Client: How does an antibody grip a surface where greasy side chains sit beside charged residues and exposed loop backbone? That is the problem at this site on a carrier domain-containing protein from Actinomycetes.

The target sequence is: MSELTDTTASPVPSVPQEPAKDLVVEYLLAKRPELGTIDPDYDLIDNRVLDSLGFVNFLYVLEEQTGREIALEEVSPEDFRTLRRIRARFFDGE

The starting antibody Fv is: VH: QVQLQESGPGLVKPSQTLSLTCSFSGFLLDFDLAGIGWIRQPSGKGLEWLAYIDFFGIKQYNPSLKSRLTISKDTSKNQVSLKITSVTAADTAVYFCARAIELYYDYWGQGTLVTVSS VL: DIQMTQSTSSLSASVGDRVTITCRASQRIDGRLAWYQQKPGKAVKLLIYYASNLQSGVPSRFSGSGSGTDYTLTISSLQQEDFATYFCQQFNQDGSTFGQGTKLEIK

Backbone model:
């Protein structure tokens, strides 16, 4: 199940489906628009997309998207290293 | 009850490496989304920012000194270290460590004097 | 690379005076500026962060303002304990720079 068929091989309807919004990706691309897209394994910390400056704002965006409050005592910096890790830690359960 | 304490050698000879340790209590880097910075002050002069490390392990260095500076953290010991290589008399100063929230410093240690002398 | 200039190195004033200390950045810093107070024998104290936010526990006679490249620290009615050296600091993703300091002395 590694195919992109769920997103790239949509049925061919007369009316395209409206894409889901991703507030986290929108926030990250607003900080680094030259990236265009963000590979799920792209290191957000080593590439300085996430750092201590304004990280509280990122947490707010993440809470808004997931509808959950984040308990900082239950997370580690590594939970935010990539989109894959962020989605696994905070998005799973959908 | 946030506390920071600098420790260092007091006296260092020219060309040696200066090693400093910041020991802190009353907070955790990861839990409080905090960082540690190093600032120095030569006698009768202003504050000079040296280096910073945050809870992610992201580092910043004063660009005029970057080739001589190394900052590191030991989260399990609540310590941050700074090394300055190839010291000269110009490195004589009081050295402070301070806690950063979003890169400004809300708690400072008392400072430790380091003298570089032959 | 951003330099911070406090053009006045020493300022004399009396208790009760309104005092303004200025700080100029070599380029726009978008309010990423803090003010600090230093007294001999005491730990450095944060007064103002993000140009205008008063740190908890700092007396309300202290205030900060400014935008772009020009920033000020104001003490509305100087008290005996306010005689100290004041530093501004800019900060961003690349690092920090302090101004050279302004020493506030008794007239």
């Amino acid at each position: 199940m590694s195919e992109l068929t769920d997103t790239t091989a949509s049925p061919v309807p007369s009316v395209p489906q409206e894409p889901a919004k991703d507030l986290v990706v929108e926030y990250l691309l607003a900080k680094r628009p030259e990236l265009g897209t963000i590979d799920p394994d792209y290191d957000l910390i080593d590439n300085r997309v996430l750092d201590s400056l304004g990280f509280v704002n990122f947490l707010y965006v993440l809470e808004e998207q997931t509808g959950r409050e984040i308990a900082l005592e239950e997370v580690s910096p590594e939970d935010f290293r990539t989109l894959r890790r962020i989605r696994a830690r905070f998005f799973d359960g959908e | 009850q946030v506390q920071l304490q600098e420790s260092g050698p007091g006296l260092v000879k020219p060309s040696q490496t200066l090693s400093l340790t910041c020991s802190f209590s009353g907070f955790l880097l990861d839990f409080d989304l905090a960082g540690i910075g190093w600032i120095r002050q030569p006698s009768g002069k202003g504050l000079e920012w040296l280096a910073y490390i945050d809870f992610f392990g992201i580092k910043q260095y004063n660009p005029s000194l970057k080739s001589r500076l190394t900052i590191s953290k030991d989260t399990s010991k609540n310590q941050v270290s700074l090394k300055i290589t190839s010291v000269t008399a110009a490195d004589t100063a009081v050295y402070f460590c301070a806690r950063a929230i979003e890169l400004y410093y809300d708690y400072w240690g008392q400072g430790t004097l380091v003298t570089v002398s032959s | 690379d951003i330099q911070m200039t406090q053009s006045t190195s020493s300022l004399s004033a009396s208790v009760g005076d309104r005092v303004t200390i200025t700080c100029r950045a070599s380029q726009r810093i978008d309010g990423r500026l803090a003010w600090y107070q230093q007294k001999p024998g005491k730990a450095v104290k944060l007064l103002i962060y993000y140009a205008s936010n008063l740190q908890s526990g700092v007396p309300s006679r202290f205030s900060g303002s400014g935008s772009g490249t020009d920033y000020t620290l104001t003490i509305s009615s100087l008290q005996q304990e306010d005689f100290a050296t004041y530093f501004c600091q800019q900060f961003n993703q690349d690092g920090s720079t302090f101004g050279q300091g302004t020493k506030l002395e008794i007239k």

Consultant: It has to cover the nonpolar parts without burying polar groups unpaired. Every structure here is predicted, and every outcome is computed from those models rather than measured. Numbering runs sequentially along each chain, and antibody residues are marked heavy or light.

Client: The first trial changes heavy glutamate 102 to serine, in CDR-H3. What happens?

Consultant: The glutamate only grazes target Ser52, Leu53, Gly54 and Val56. Predicted affinity falls sharply, so the start remains our reference, the best design so far. The variant has no reliable pose, and such faint original contacts do not explain so large a loss.

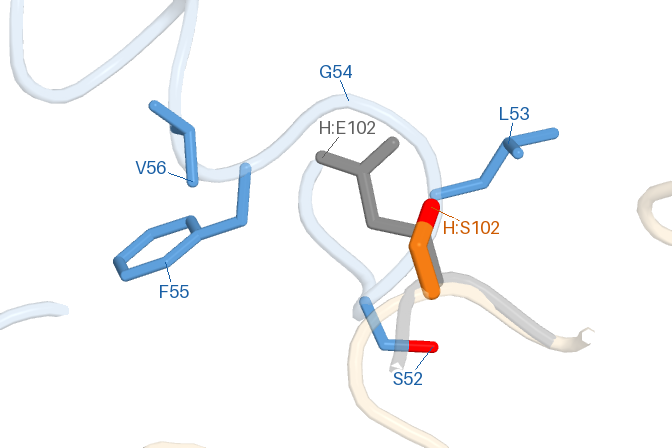
Heavy glutamate 102 (gray) to serine (orange), laid onto the earlier design's pose, with target Ser52, Leu53, Gly54 and Val56 in blue. Dashes in these pictures mark polar contacts in a single prediction; the text counts only contacts that most of the models share.

Client: What about heavy isoleucine 58 to methionine, in CDR-H2?

Consultant: The isoleucine rests against target Ile45, Arg48 and Asp51. Methionine scores far below the reference, with no trustworthy placement. A longer, more flexible chain may fit this spot less well than a compact, branched one.

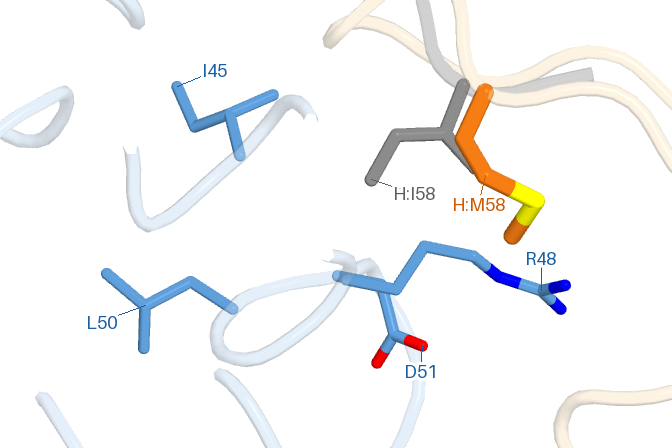
Heavy isoleucine 58 to methionine, beside target Ile45, Arg48, Leu50 and Asp51.

Client: And heavy leucine 33 to asparagine, in CDR-H1?

Consultant: The leucine lies against target Phe55 and Leu72. The mutation brings a large predicted loss, and its contacts are uncertain. Asparagine is similar in size but polar, so it probably gives up water without finding partners on these oily side chains.

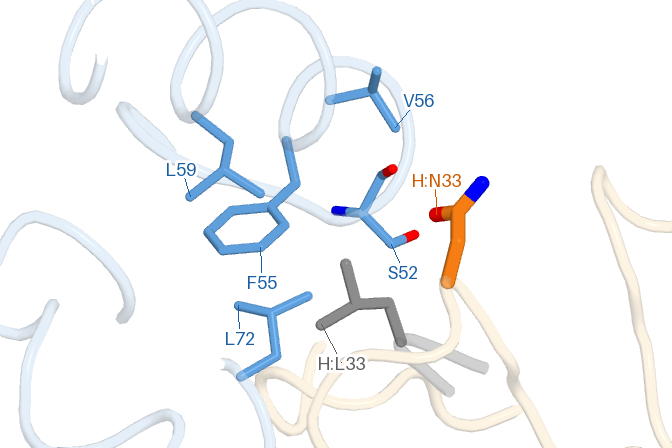
Heavy leucine 33 to asparagine, near target Phe55, Val56, Leu59 and Leu72.

Client: How does heavy isoleucine 58 to valine fare?

Consultant: The contacts with target Ile45, Arg48 and Asp51 are again at stake. Valine is predicted to impair binding, though less severely than methionine. Its pose is unresolved, but it plausibly keeps the useful branching while falling one carbon short.

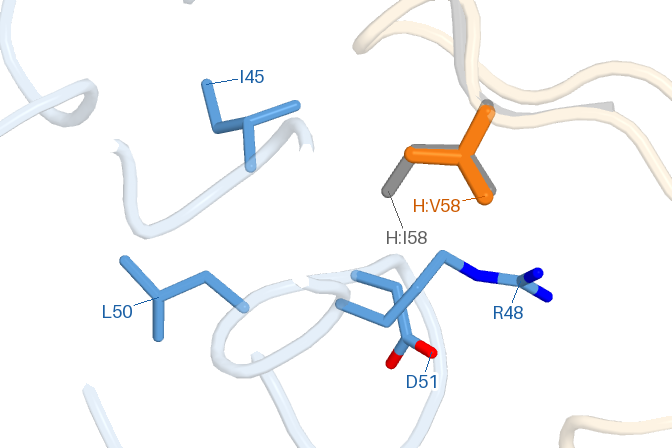
Heavy isoleucine 58 to valine, with target Ile45, Arg48, Leu50 and Asp51.

Client: What does heavy phenylalanine 31 to valine do?

Consultant: This CDR-H1 ring touches target Glu73. Predicted affinity rises, and the valine variant becomes the reference. Valine touches the same residue, so the contacts leave the gain unexplained. Perhaps a small side chain is easier to accommodate beside that carboxylate.

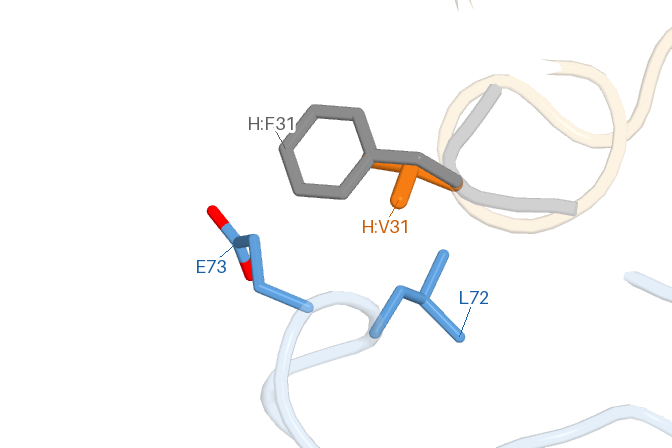
Heavy phenylalanine 31 to valine, next to target Leu72 and Glu73.

Client: With that carried forward, what of heavy lysine 59 to tyrosine?

Consultant: In the reference, this CDR-H2 lysine just brushes target Arg48. Predicted affinity is essentially unchanged, and lysine stays. Tyrosine makes equally little contact, while light Gln93 loses a hydrogen bond to target Asp51. The side chain at heavy position 59 seems to contribute little.

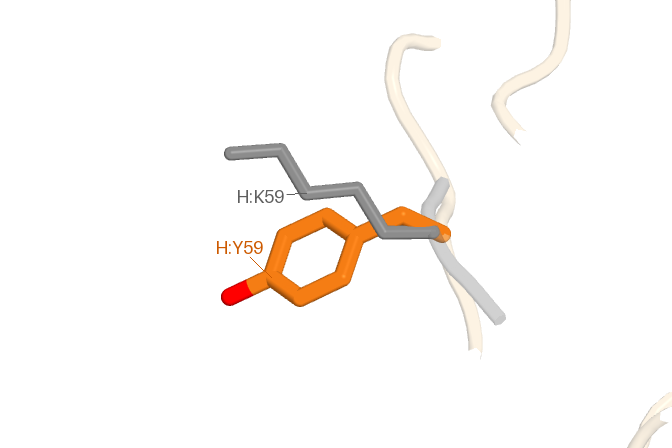
Heavy lysine 59 to tyrosine, with no target residue close enough to draw.

Client: Next is heavy leucine 103 to phenylalanine, in CDR-H3.

Consultant: The leucine leans on target Leu53. Phenylalanine scores above the reference and is carried forward. The ring reaches target Ser52 as well as Leu53. Heavy Glu102 also gains packing against target Leu53 and a hydrogen bond to the backbone of target Gly54, although heavy Asp54 loses its packing against target Ser52. The broader side chain may settle CDR-H3 against this loop.

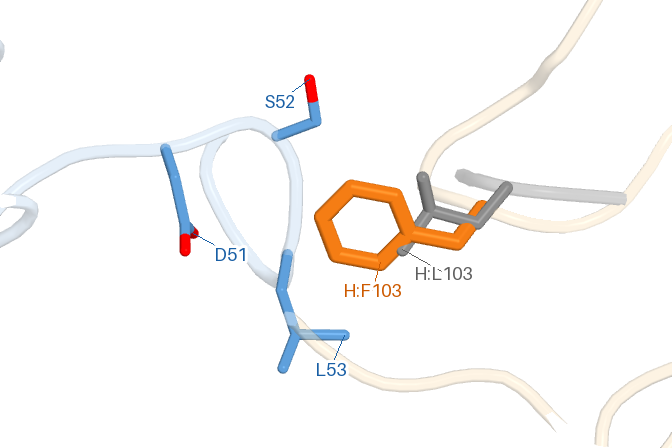
Heavy leucine 103 to phenylalanine, beside target Asp51, Ser52 and Leu53.

Client: On that background, how about heavy glutamate 102 to glutamine?

Consultant: The glutamate now sits against target Ser52 and Leu53 and bonds to the Gly54 backbone. Glutamine is far inferior by the score, and cannot be placed with confidence. It keeps the length but, like serine, lacks the charge. That suggests the carboxylate matters, perhaps because it accepts hydrogen bonds from backbone amides so well.

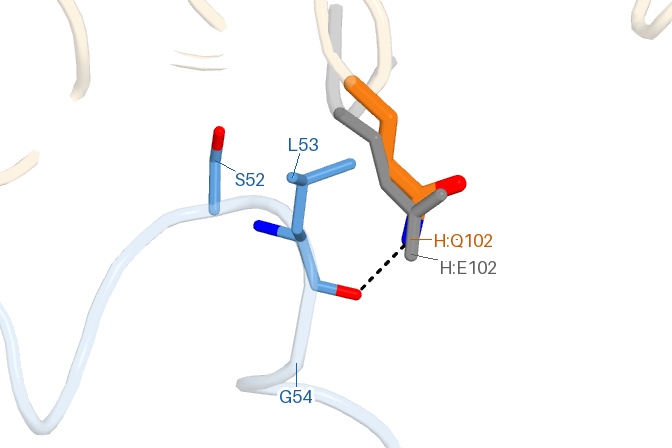
Heavy glutamate 102 to glutamine, with target Ser52, Leu53 and Gly54.

Client: What follows from heavy phenylalanine 56 to valine?

Consultant: This CDR-H2 ring nestles among target Ile45, Leu50, Asp51, Phe55, Pro77 and Phe80. Predicted affinity falls steeply, and no dependable pose emerges. Valine is probably much too small to span this mostly hydrophobic pocket.

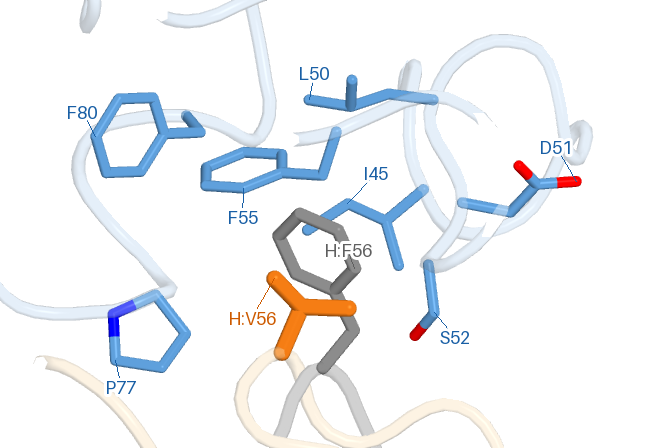
Heavy phenylalanine 56 to valine, among target Ile45, Leu50, Phe55, Pro77 and Phe80.

Client: And heavy isoleucine 58 to tyrosine?

Consultant: The isoleucine still meets target Ile45, Arg48 and Asp51. The result is a large predicted loss. Tyrosine lies against target Arg48 and hydrogen-bonds to it, and light Asp94 gains a salt bridge to that arginine, but the packing with target Ile45 and Asp51 disappears. The new polar links apparently cannot replace isoleucine's close fit.

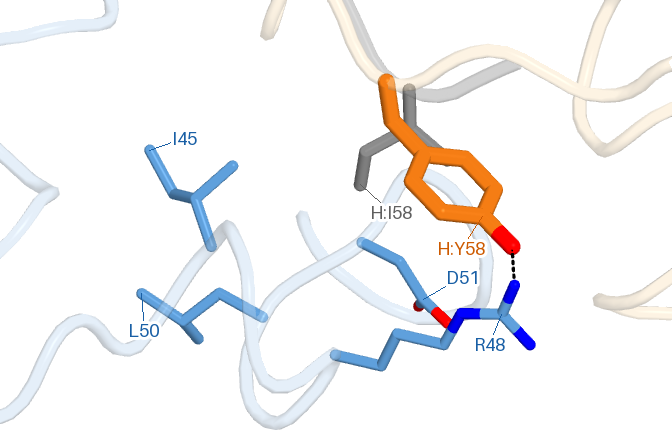
Heavy isoleucine 58 to tyrosine, near target Ile45, Arg48, Leu50 and Asp51.

Client: Heavy isoleucine 58 to methionine comes up again, now on the current reference. What is the outcome?

Consultant: Isoleucine has the same neighbours, target Ile45, Arg48 and Asp51. Methionine again scores far below the reference, without a credible pose. The mutations adopted elsewhere do not seem to relax this position's preference for isoleucine's shape.

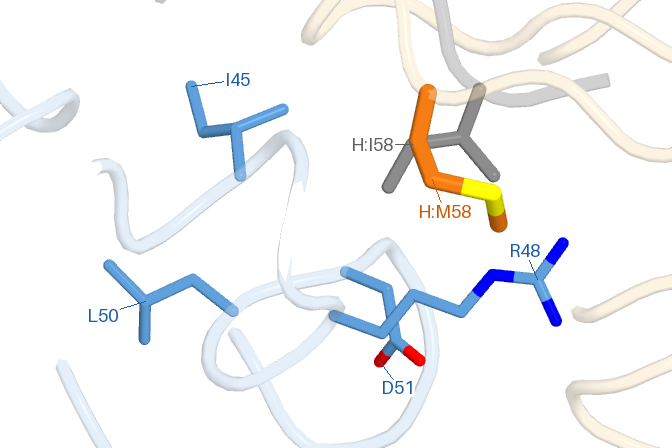
Heavy isoleucine 58 to methionine, shown with target Ile45, Arg48, Leu50 and Asp51.

Client: How does heavy leucine 33 to tyrosine compare?

Consultant: The leucine contacts target Phe55 and Leu72. Tyrosine is predicted to impair binding. Yet it keeps both contacts, adds target Pro77 and Phe80, and hydrogen-bonds to the Val75 backbone. Meanwhile, target Leu53 loses its packing with heavy Glu102 and gains light Arg32. The bulkier ring may shift the interface at a cost that outweighs its extra contacts.

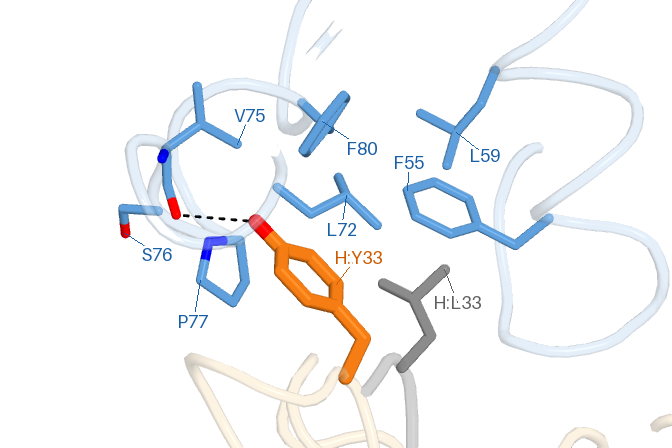
Heavy leucine 33 to tyrosine, among target Phe55, Leu72, Val75, Pro77 and Phe80.

Client: What about heavy aspartate 30 to tryptophan, also in CDR-H1?

Consultant: The aspartate touches only target Pro77. This trial gives a large predicted gain and a new reference. Tryptophan spreads across target Phe55, Leu72, Val75, Ser76, Pro77 and Phe80, and hydrogen-bonds to the backbones of Leu72 and Val75. It likely helps by replacing a charge with a broad ring that covers nonpolar surface, while also satisfying backbone groups.

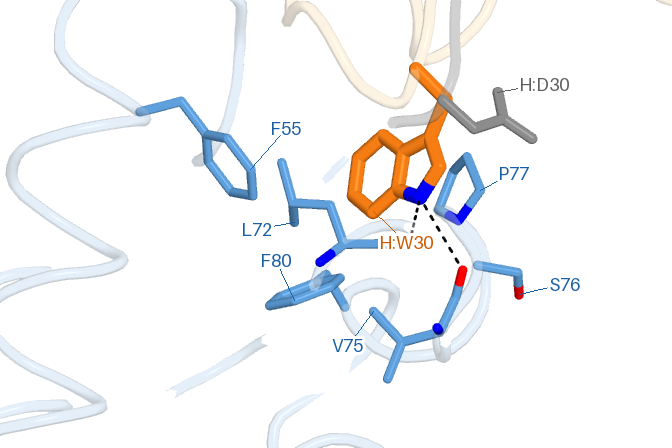
Heavy aspartate 30 to tryptophan, with target Phe55, Leu72, Val75, Ser76, Pro77 and Phe80.

Client: From there, what does heavy phenylalanine 56 to methionine do?

Consultant: The ring still contacts target Ile45, Leu50, Asp51, Phe55, Pro77 and Phe80. Predicted affinity falls. Methionine retains only Ile45, Leu50 and Phe55 from that pocket. Its loss is milder than valine's, consistent with a longer hydrophobic chain partly standing in for the ring.

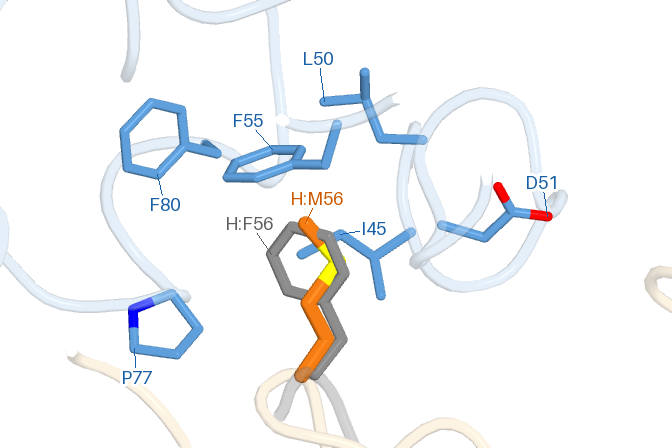
Heavy phenylalanine 56 to methionine, amid target Ile45, Leu50, Phe55, Pro77 and Phe80.

Client: And next door, heavy phenylalanine 55 to leucine?

Consultant: That ring presses against target Ser52 and the target's own Phe55. Leucine is inferior by the score. It keeps both partners, but heavy Trp30 loses its packing with target Val75, heavy Tyr52 its hydrogen bond to target Ser52, and heavy Phe56 its packing with target Phe80. The ring may therefore brace the surrounding antibody residues.

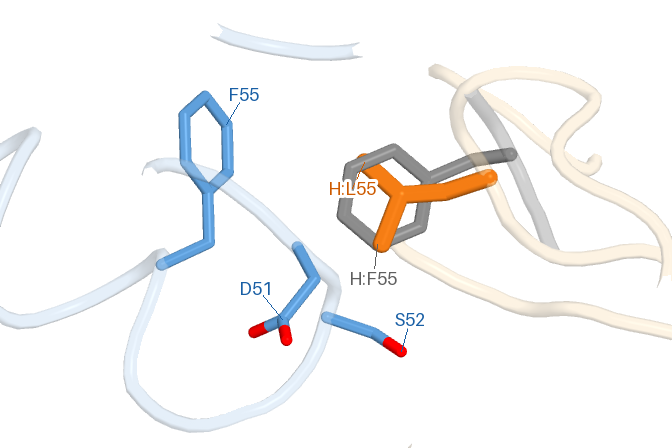
Heavy phenylalanine 55 to leucine, beside target Asp51, Ser52 and Phe55.

Client: What happens with heavy lysine 59 to arginine?

Consultant: Here the lysine's backbone hydrogen-bonds to target Arg48. The variant scores about level with the reference, so lysine is kept. Arginine makes the same bond, and a contact through the main chain would explain why neither it nor tyrosine changes much.

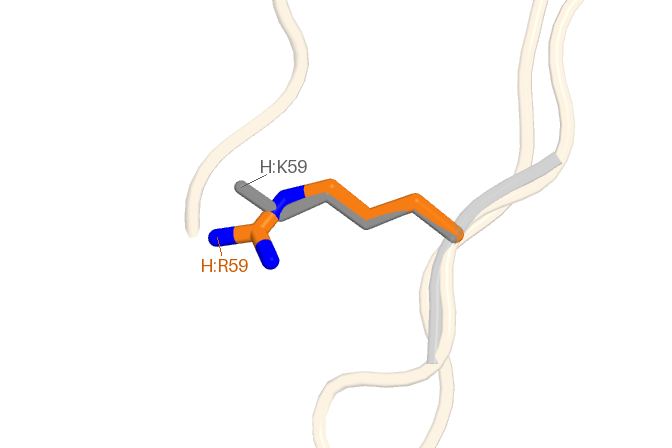
Heavy lysine 59 to arginine, with no target residue near enough to show.

Client: Which design comes out best overall?

Consultant: The one combining heavy phenylalanine 31 to valine, heavy leucine 103 to phenylalanine and heavy aspartate 30 to tryptophan. Its predicted affinity is far above the start's, and its interface is modelled with confidence.

Its sequence is: VH: QVQLQESGPGLVKPSQTLSLTCSFSGFLLWVDLAGIGWIRQPSGKGLEWLAYIDFFGIKQYNPSLKSRLTISKDTSKNQVSLKITSVTAADTAVYFCARAIEFYYDYWGQGTLVTVSS VL: DIQMTQSTSSLSASVGDRVTITCRASQRIDGRLAWYQQKPGKAVKLLIYYASNLQSGVPSRFSGSGSGTDYTLTISSLQQEDFATYFCQQFNQDGSTFGQGTKLEIK

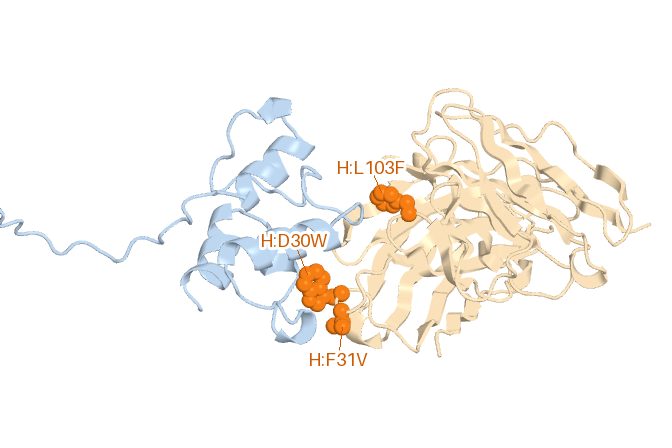
The whole final complex, with the target pale blue, the antibody pale orange and the side chains that differ from the start as orange spheres.

Client: So what does this target want from a binder?

Consultant: The predictions favor aromatic rings on the hydrophobic surface around target Phe55, Pro77 and Phe80: heavy Trp30 and Phe56, with heavy Phe55 alongside. They favor branched aliphatic side chains of the proper size at heavy Leu33, against target Phe55 and Leu72, and heavy Ile58, against target Ile45, Arg48 and Asp51. At the target loop from Ser52 to Gly54, they prefer the charge of heavy Glu102 with heavy Phe103 beside it. Valine is preferred to phenylalanine at heavy 31, while heavy 59 tolerates both replacements tried. Heavy Tyr52 and light Gln93 add modelled hydrogen bonds, though no mutation tests them.

On the heavy chain, the predictions argue against shrinking the rings at 55 and 56, neutralizing 102, putting a polar or bulky residue at 33, or trading isoleucine's fit at 58 for extra polar contacts.